User: What chemical problem does this site pose? The target is an ArsR family transcriptional regulator from Alteromonadaceae, possibly just one domain of it, and the binder is a 68-residue minibinder.

Target sequence: MYLMAVNSPMDIFQVLSDPHRRRLISLLKQDGSMSLKALSEGTDISRQAVTKHLNKLIQVKLVYAEFQGRVKVHTLNDQALLPVYQWLSPFARQWQHRLDNLDEFLNQENPNE

Starting binder sequence: SRKEIRRILKEKVDELKEKLAAKVEKLEEAVAAAGEGDGDLASAVVELPDAFDEIASFLEEAARILSQ

Computed backbone of the complex, before any changes:
Amino acid sequence: MYLMAVNSPMDIFQVLSDPHRRRLISLLKQDGSMSLKALSEGTDISRQAVTKHLNKLIQVKLVYAEFQGRVKVHTLNDQALLPVYQWLSPFARQWQHRLDNLDEFLNQENPNE
Amino acid sequence: SRKEIRRILKEKVDELKEKLAAKVEKLEEAVAAAGEGDGDLASAVVELPDAFDEIASFLEEAARILSQ
Repeated sequence: MYLMAVNSPMDIFQVLSDPHRRRLISLLKQDGSMSLKALSEGTDISRQAVTKHLNKLIQVKLVYAEFQGRVKVHTLNDQALLPVYQWLSPFARQWQHRLDNLDEFLNQENPNE
Repeated sequence: SRKEIRRILKEKVDELKEKLAAKVEKLEEAVAAAGEGDGDLASAVVELPDAFDEIASFLEEAARILSQ
């Protein structure tokens, strides 16, 4: 069951839920701009699979590709997550509220048996 | 026992409230740093969905237990 949405358009959380894509993001954060070869060497999946994951990251604009000389490199655009944060913060407060409600229920209800 | 079950649920609620508050604070700090180009938005954003999943699973189970 998806936490975020049912029948919604693909969002950044769906992209980030995959552990291989999270590893690619970590490599880009740590090492800066990287070629496909370098990213593939940092993972345990095929170069073809890495390309598919990179395309999804590019689609949500978390990664962009450019040439440095003759080599195509990929760079993390961390700020692409800012609108996602702005959309998510009311939901985080909603979850806080739901936890508070259960907490209050457990504090006030007498065990009935 | 019902008293023990309630105590366990209460302890987990307290744990999850603290965990969620910490992750929201981490995300807010990352947003404040985003203008510097070296923020940690990716890490902070990923951690929130994990927390949401954990809380959703707990609330579903708690509702099942408490409805008996």

Model: The site is a long, mostly helical surface where leucines and aromatic rings lie among charged side chains. The binder's two helices have to cover the oily parts without burying charges that lack a partner. Every structure and binding effect discussed here comes from prediction, and none from measurement.

User: Take the replacement A56R, in the binder's second helix, where alanine rests against the target's Trp95. How does it compare with the incumbent, the best design so far?

Model: It is predicted to be neutral, so the starting design stays. Arg56 still touches Trp95, and binder Lys10 gains a hydrogen bond to target Asn107. Arginine's stem can probably stand in for the methyl group while its charge stays exposed.

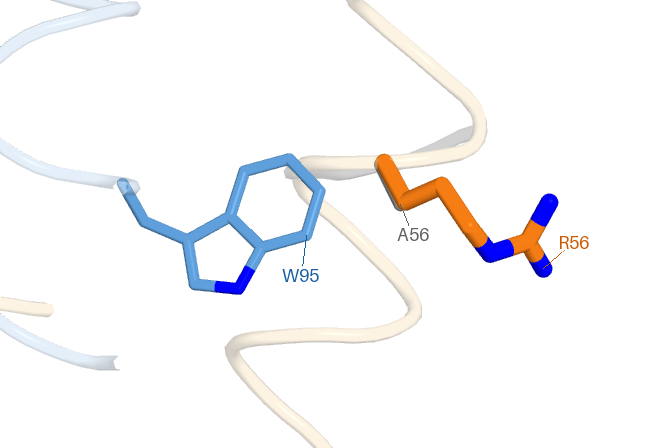
A56R near target Trp95, with the old binder laid onto the new pose, the old side chain gray, the new one orange and target residues blue. Here and below, any dashes link polar atoms that lie close in one sampled model; a bond that most other predictions lack is treated as absent in the text.

User: Ala21, in the first helix, only grazes the target's Gln96. What does A21S do?

Model: Predicted binding is essentially unchanged, and alanine stays. Serine grazes Gln96 too, so its hydroxyl seems to have little to offer at this fringe position.

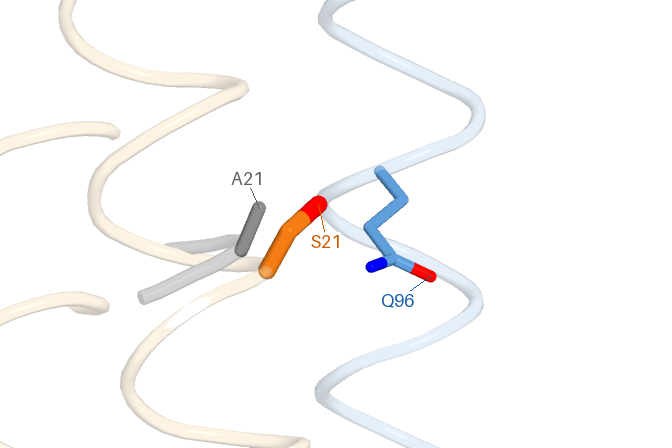
A21S and target Gln96.

User: E28K reverses a charge in the first helix, where Glu28 lies against the target's Tyr85. What follows?

Model: This mutant is predicted to bind better and becomes the incumbent. Lys28 still lies against Tyr85. Elsewhere, binder Arg2 gains a salt bridge with target Glu109, and binder Lys10 a hydrogen bond to Asn107. Removing an acid from an acid-rich binder may help electrostatically, but the local contacts do not explain the gain.

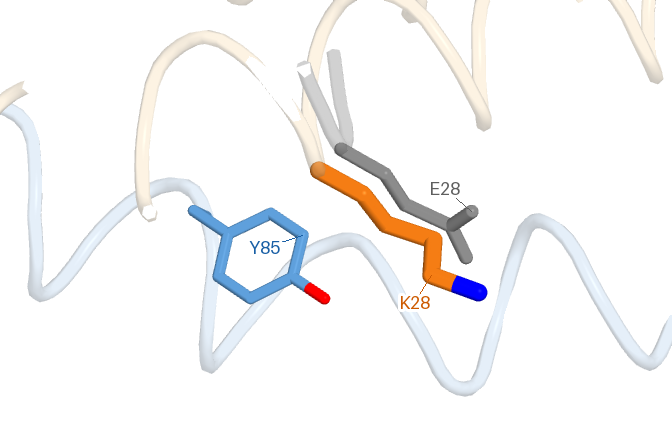
E28K and target Tyr85.

User: With Lys28 carried forward, what about L20N? Leu20 nestles against the target's Trp95 and Gln96.

Model: The mutant is predicted to bind more weakly and is dropped. Its placement on the target is too uncertain for contacts to be described. A short polar amide is probably a poor substitute for leucine beside an indole ring.

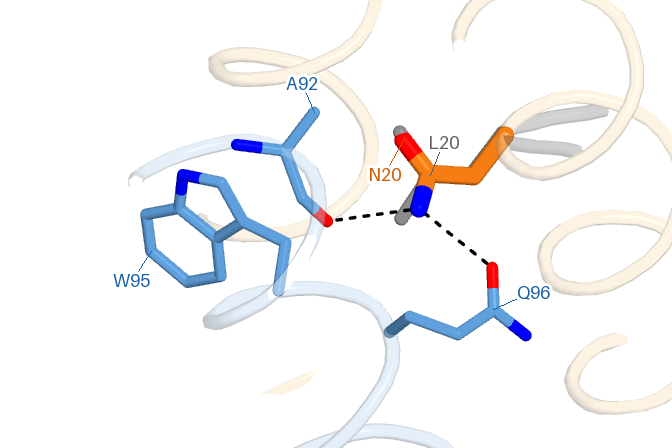
L20N with target Ala92, Trp95 and Gln96.

User: Val13 contacts the target's Leu102 and Asp103. How does V13A fare?

Model: It is predicted to be deleterious, so valine stays. Ala13 only brushes target Leu99, Leu102 and Asp103, and binder Lys10 loses its salt bridge with Asp103. Removing two methyl groups likely leaves this spot underfilled.

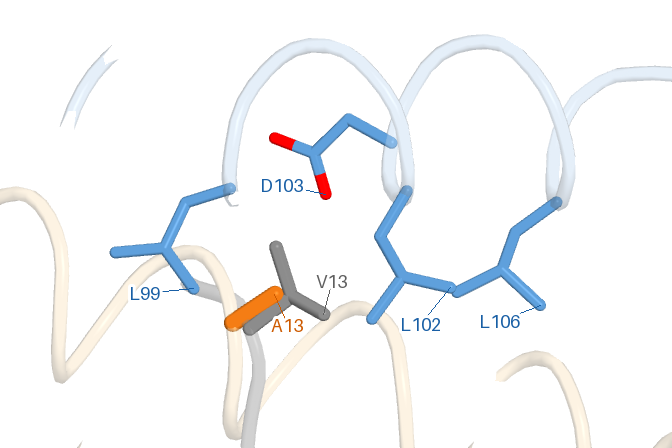
V13A with target Leu99, Leu102, Asp103 and Leu106.

User: In the second helix, Phe58 sits against the target's Leu99 and Leu102. What happens with F58L?

Model: That mutant is predicted to bind far worse, and phenylalanine is kept. No reliable arrangement of the complex emerges. Leucine is still hydrophobic, so the ring's size and flat shape may be what matters, either at the interface or in holding the binder's helices together.

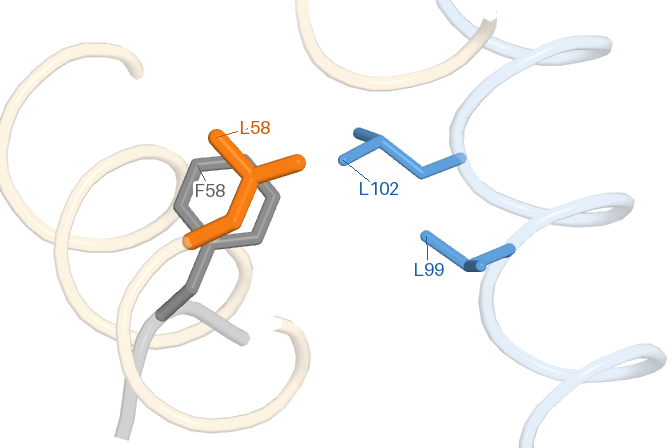
F58L with target Leu99 and Leu102.

User: V45F enlarges a side chain that touches the target's Leu81 and Val84. What is the result?

Model: The prediction is weaker binding, and the incumbent stands. Phe45 touches Val84 but no longer Leu81. Binder Pro49 also loses contact with target Leu88, although binder Arg6 gains a salt bridge with Glu109. The ring may be too bulky to let this stretch of helix settle.

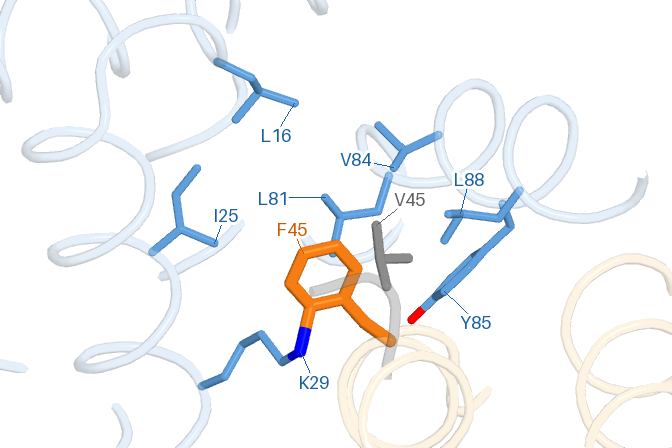
V45F with nearby target residues, including Leu81, Val84 and Leu88.

User: Arg2 forms a salt bridge with the target's Glu109. What does R2Q change?

Model: It is predicted to be neutral and is not adopted. Gln2 makes no persistent contact with the target. An exposed ion pair at the end of a helix probably contributes little, since water competes for both charges.

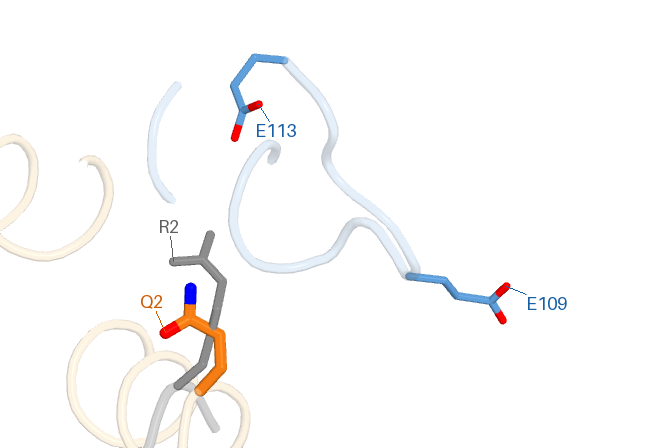
R2Q with target Glu109 and Glu113.

User: Lys10 has a salt bridge with the target's Asp103 and a hydrogen bond to Asn107. How about K10N?

Model: The mutant is predicted to bind far more weakly, so lysine remains. The complex cannot be modelled with confidence. Asparagine lacks lysine's charge and reach, which may matter while this particular incumbent uses Lys10 to pair with Asp103.

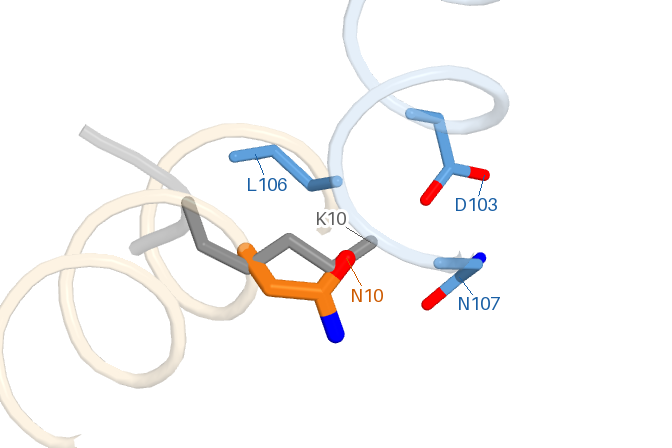
K10N with target Asp103, Leu106 and Asn107.

User: Arg6 lies against the target's Leu106 and Glu109 and hydrogen-bonds to their backbone. What comes of R6K?

Model: It is predicted to bind about as well, and arginine stays. Lys6 touches both residues without the hydrogen bonds. Binder Leu48 gains contact with target Ala92, while binder Lys10 loses its bond to Asn107. These hydrogen bonds seem dispensable, at least when the packing is preserved.

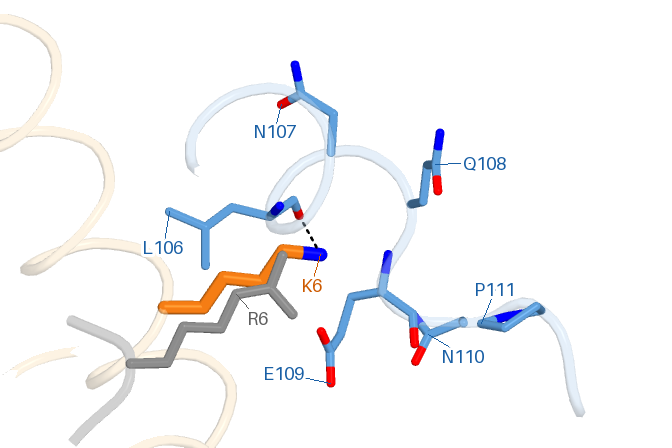
R6K with the target stretch from Leu106 to Pro111.

User: Back to Phe58, against the target's Leu99 and Leu102. What does adding a hydroxyl with F58Y do?

Model: This replacement is predicted to be deleterious, though less so than leucine, and it is set aside. Again the binder's position is uncertain. Together, the two mutants suggest that a ring helps here but a polar tip is poorly accommodated.

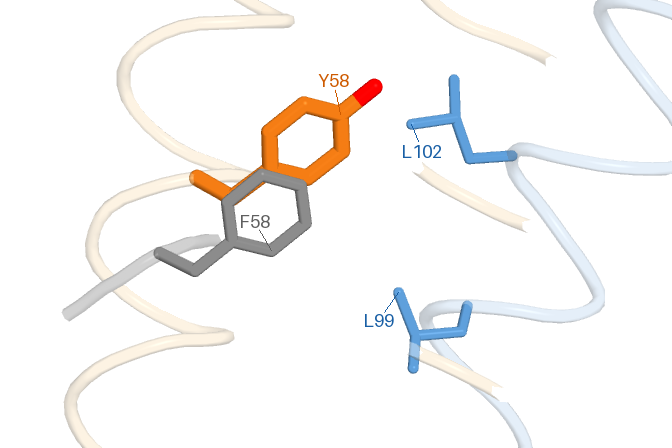
F58Y with target Leu99 and Leu102.

User: L20M keeps a hydrophobic side chain where leucine meets the target's Trp95 and Gln96. How does that compare?

Model: It is predicted to bind worse, so leucine is retained. There is no dependable model of its contacts. Since asparagine and methionine both fall short, leucine's branched shape probably matters along with its oiliness.

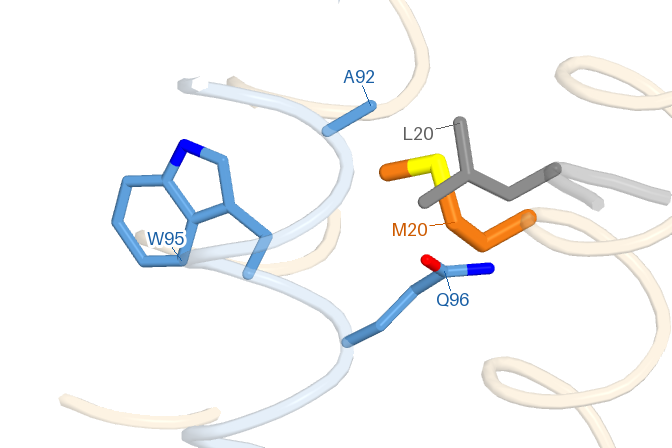
L20M with target Ala92, Trp95 and Gln96.

User: The backbone of Ala42 hydrogen-bonds to the target's Asp78. What about A42Q?

Model: Weaker binding is predicted, and alanine stays. Gln42 only skims target Ile25 and Leu81, the bond to Asp78 is gone, and binder Gly39 loses its backbone hydrogen bond to target Lys29. A longer side chain may keep the loop and the start of the second helix from approaching closely.

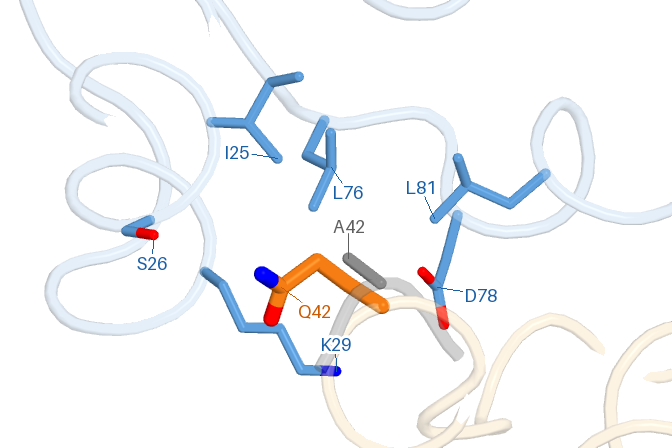
A42Q with nearby target residues, including Ile25, Lys29, Asp78 and Leu81.

User: Lys17 lies along the target's Leu99 and forms salt bridges with Asp100 and Asp103. What is the effect of K17Q?

Model: The mutant is predicted to bind more weakly and is not kept. Gln17 retains the Leu99 contact and hydrogen-bonds to Asp100, but both salt bridges vanish, as does the one from binder Lys10 to Asp103. Binder Lys10 picks up target Leu106, and target Lys29 trades its bond to binder Gly39 for a salt bridge with Asp40. A neutral amide probably cannot match a positive charge facing two aspartates.

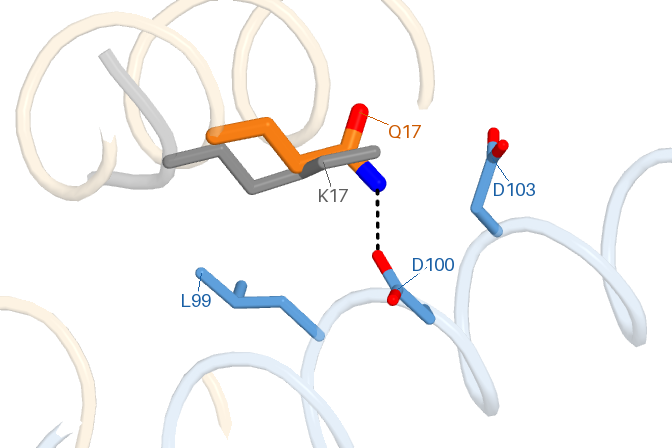
K17Q with target Leu99, Asp100 and Asp103.

User: Pro49, within the second helix, touches the target's Leu88. What does P49L do?

Model: This mutant is predicted to bind far more tightly and takes over as the incumbent. Leu49 reaches the target's Phe13, Leu16 and Arg22 as well as Leu88. It likely fills a hydrophobic recess that proline leaves open, and restoring a backbone NH may also steady the helix.

Other contacts shift too. Binder Lys10, Leu27 and Leu41 gain target Leu106, Leu88 and Leu82, respectively, while binder Arg2, Val31 and Leu41 lose Glu109, Leu82 and Asp78.

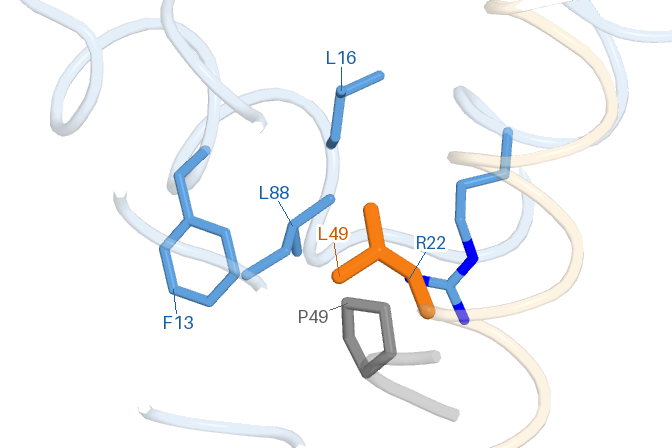
P49L with target Phe13, Leu16, Arg22 and Leu88.

User: The incumbent now carries E28K/P49L, and its Lys10 rests on the target's Leu106 and hydrogen-bonds to Asn107. How does K10N fare in this setting?

Model: Here it is predicted to be neutral, and lysine stays. Asn10 makes only glancing contact with target Asp103, Leu106 and Asn107, and binder Arg6 loses its hydrogen bond to the Leu106 backbone. The contrast with the earlier large loss may arise because Lys10 no longer has an Asp103 salt bridge to give up, or because Leu49 now anchors the complex.

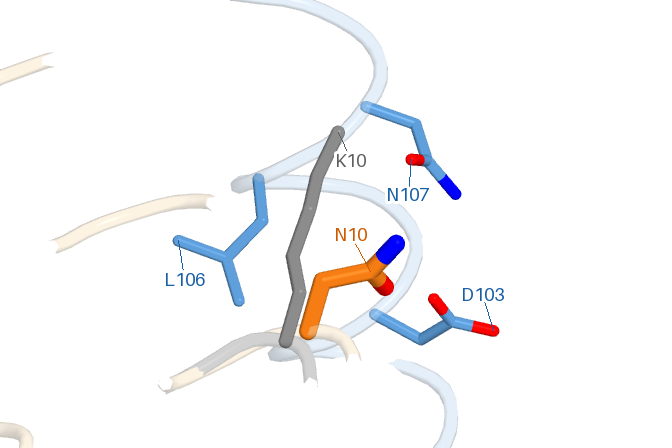
K10N in the E28K/P49L binder, with target Asp103, Leu106 and Asn107.

User: Leu49 contacts the target's Phe13, Leu16, Arg22 and Leu88. What happens with L49Y?

Model: The mutant is predicted to bind about equally well, leaving leucine in place. Tyr49 keeps those contacts, adds target Ser17 and hydrogen-bonds to the Phe13 backbone, while binder Phe52 gains Leu88. Either side chain seems to fill the recess, and tyrosine's extra bond may only repay the cost of taking its hydroxyl out of water.

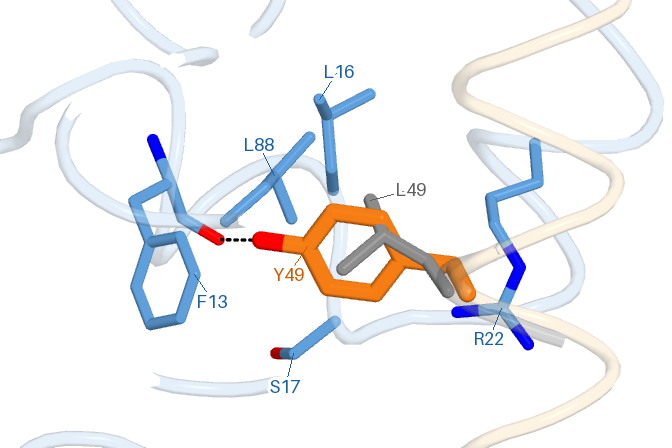
L49Y with target Phe13, Leu16, Ser17, Arg22 and Leu88.

User: In this incumbent, Ala42 sits against the target's Lys29. What does A42F do?

Model: It is predicted to bind far worse, so alanine is kept. Phe42 has only a faint contact with target Leu81. Binder Lys10 loses target Leu106, and binder Val46 loses Ile25. As with glutamine, the likely trouble is bulk where the chains need to come close.

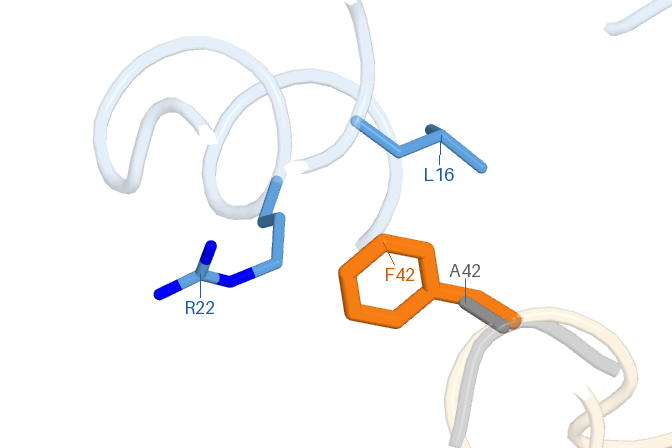
A42F with target Leu16 and Arg22, the old binder laid onto the new pose.

User: Which design is best overall?

Model: The E28K/P49L mutant. It is predicted to bind far better than the starting design, with a confidently modelled interface, and P49L supplies the larger step.

Final binder sequence: SRKEIRRILKEKVDELKEKLAAKVEKLKEAVAAAGEGDGDLASAVVELLDAFDEIASFLEEAARILSQ

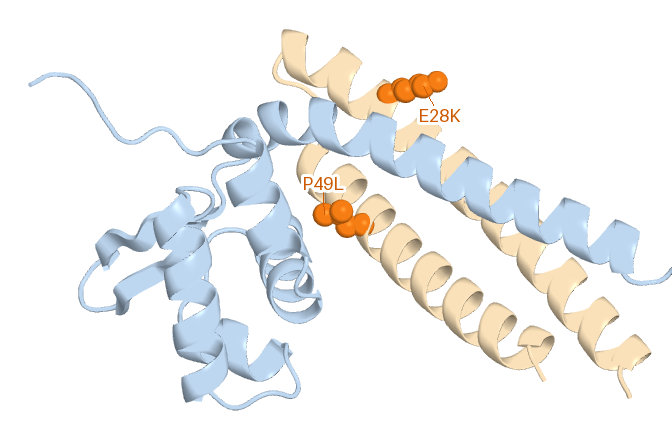
The whole final complex, with the target pale blue, the binder pale orange and the side chains that differ from the start as orange spheres.

User: So what does this target want from a binder?

Model: The predictions favor well-fitted hydrophobic side chains along both helices. Binder position 49 suits leucine or tyrosine, reaching the target's Phe13, Leu16, Arg22 and Leu88. Binder Leu20 belongs against target Trp95, and Val13 and Phe58 against Leu102. Binder Phe52, Ile55, Leu59 and Leu66 extend that surface in the model, though no mutant tests them.

Among the charges, the predictions favor lysine at binder position 17, facing target Asp100 and Asp103, and lysine over glutamate at 28. Lys10 is the safer choice, although it matters little once Leu49 is present. Positions 2, 6, 21 and 56 each tolerate the one replacement tried.

They argue against proline at 49, large side chains at 42, phenylalanine at 45, alanine at 13, and even conservative swaps at 20 and 58, where shape appears to count as much as hydrophobicity.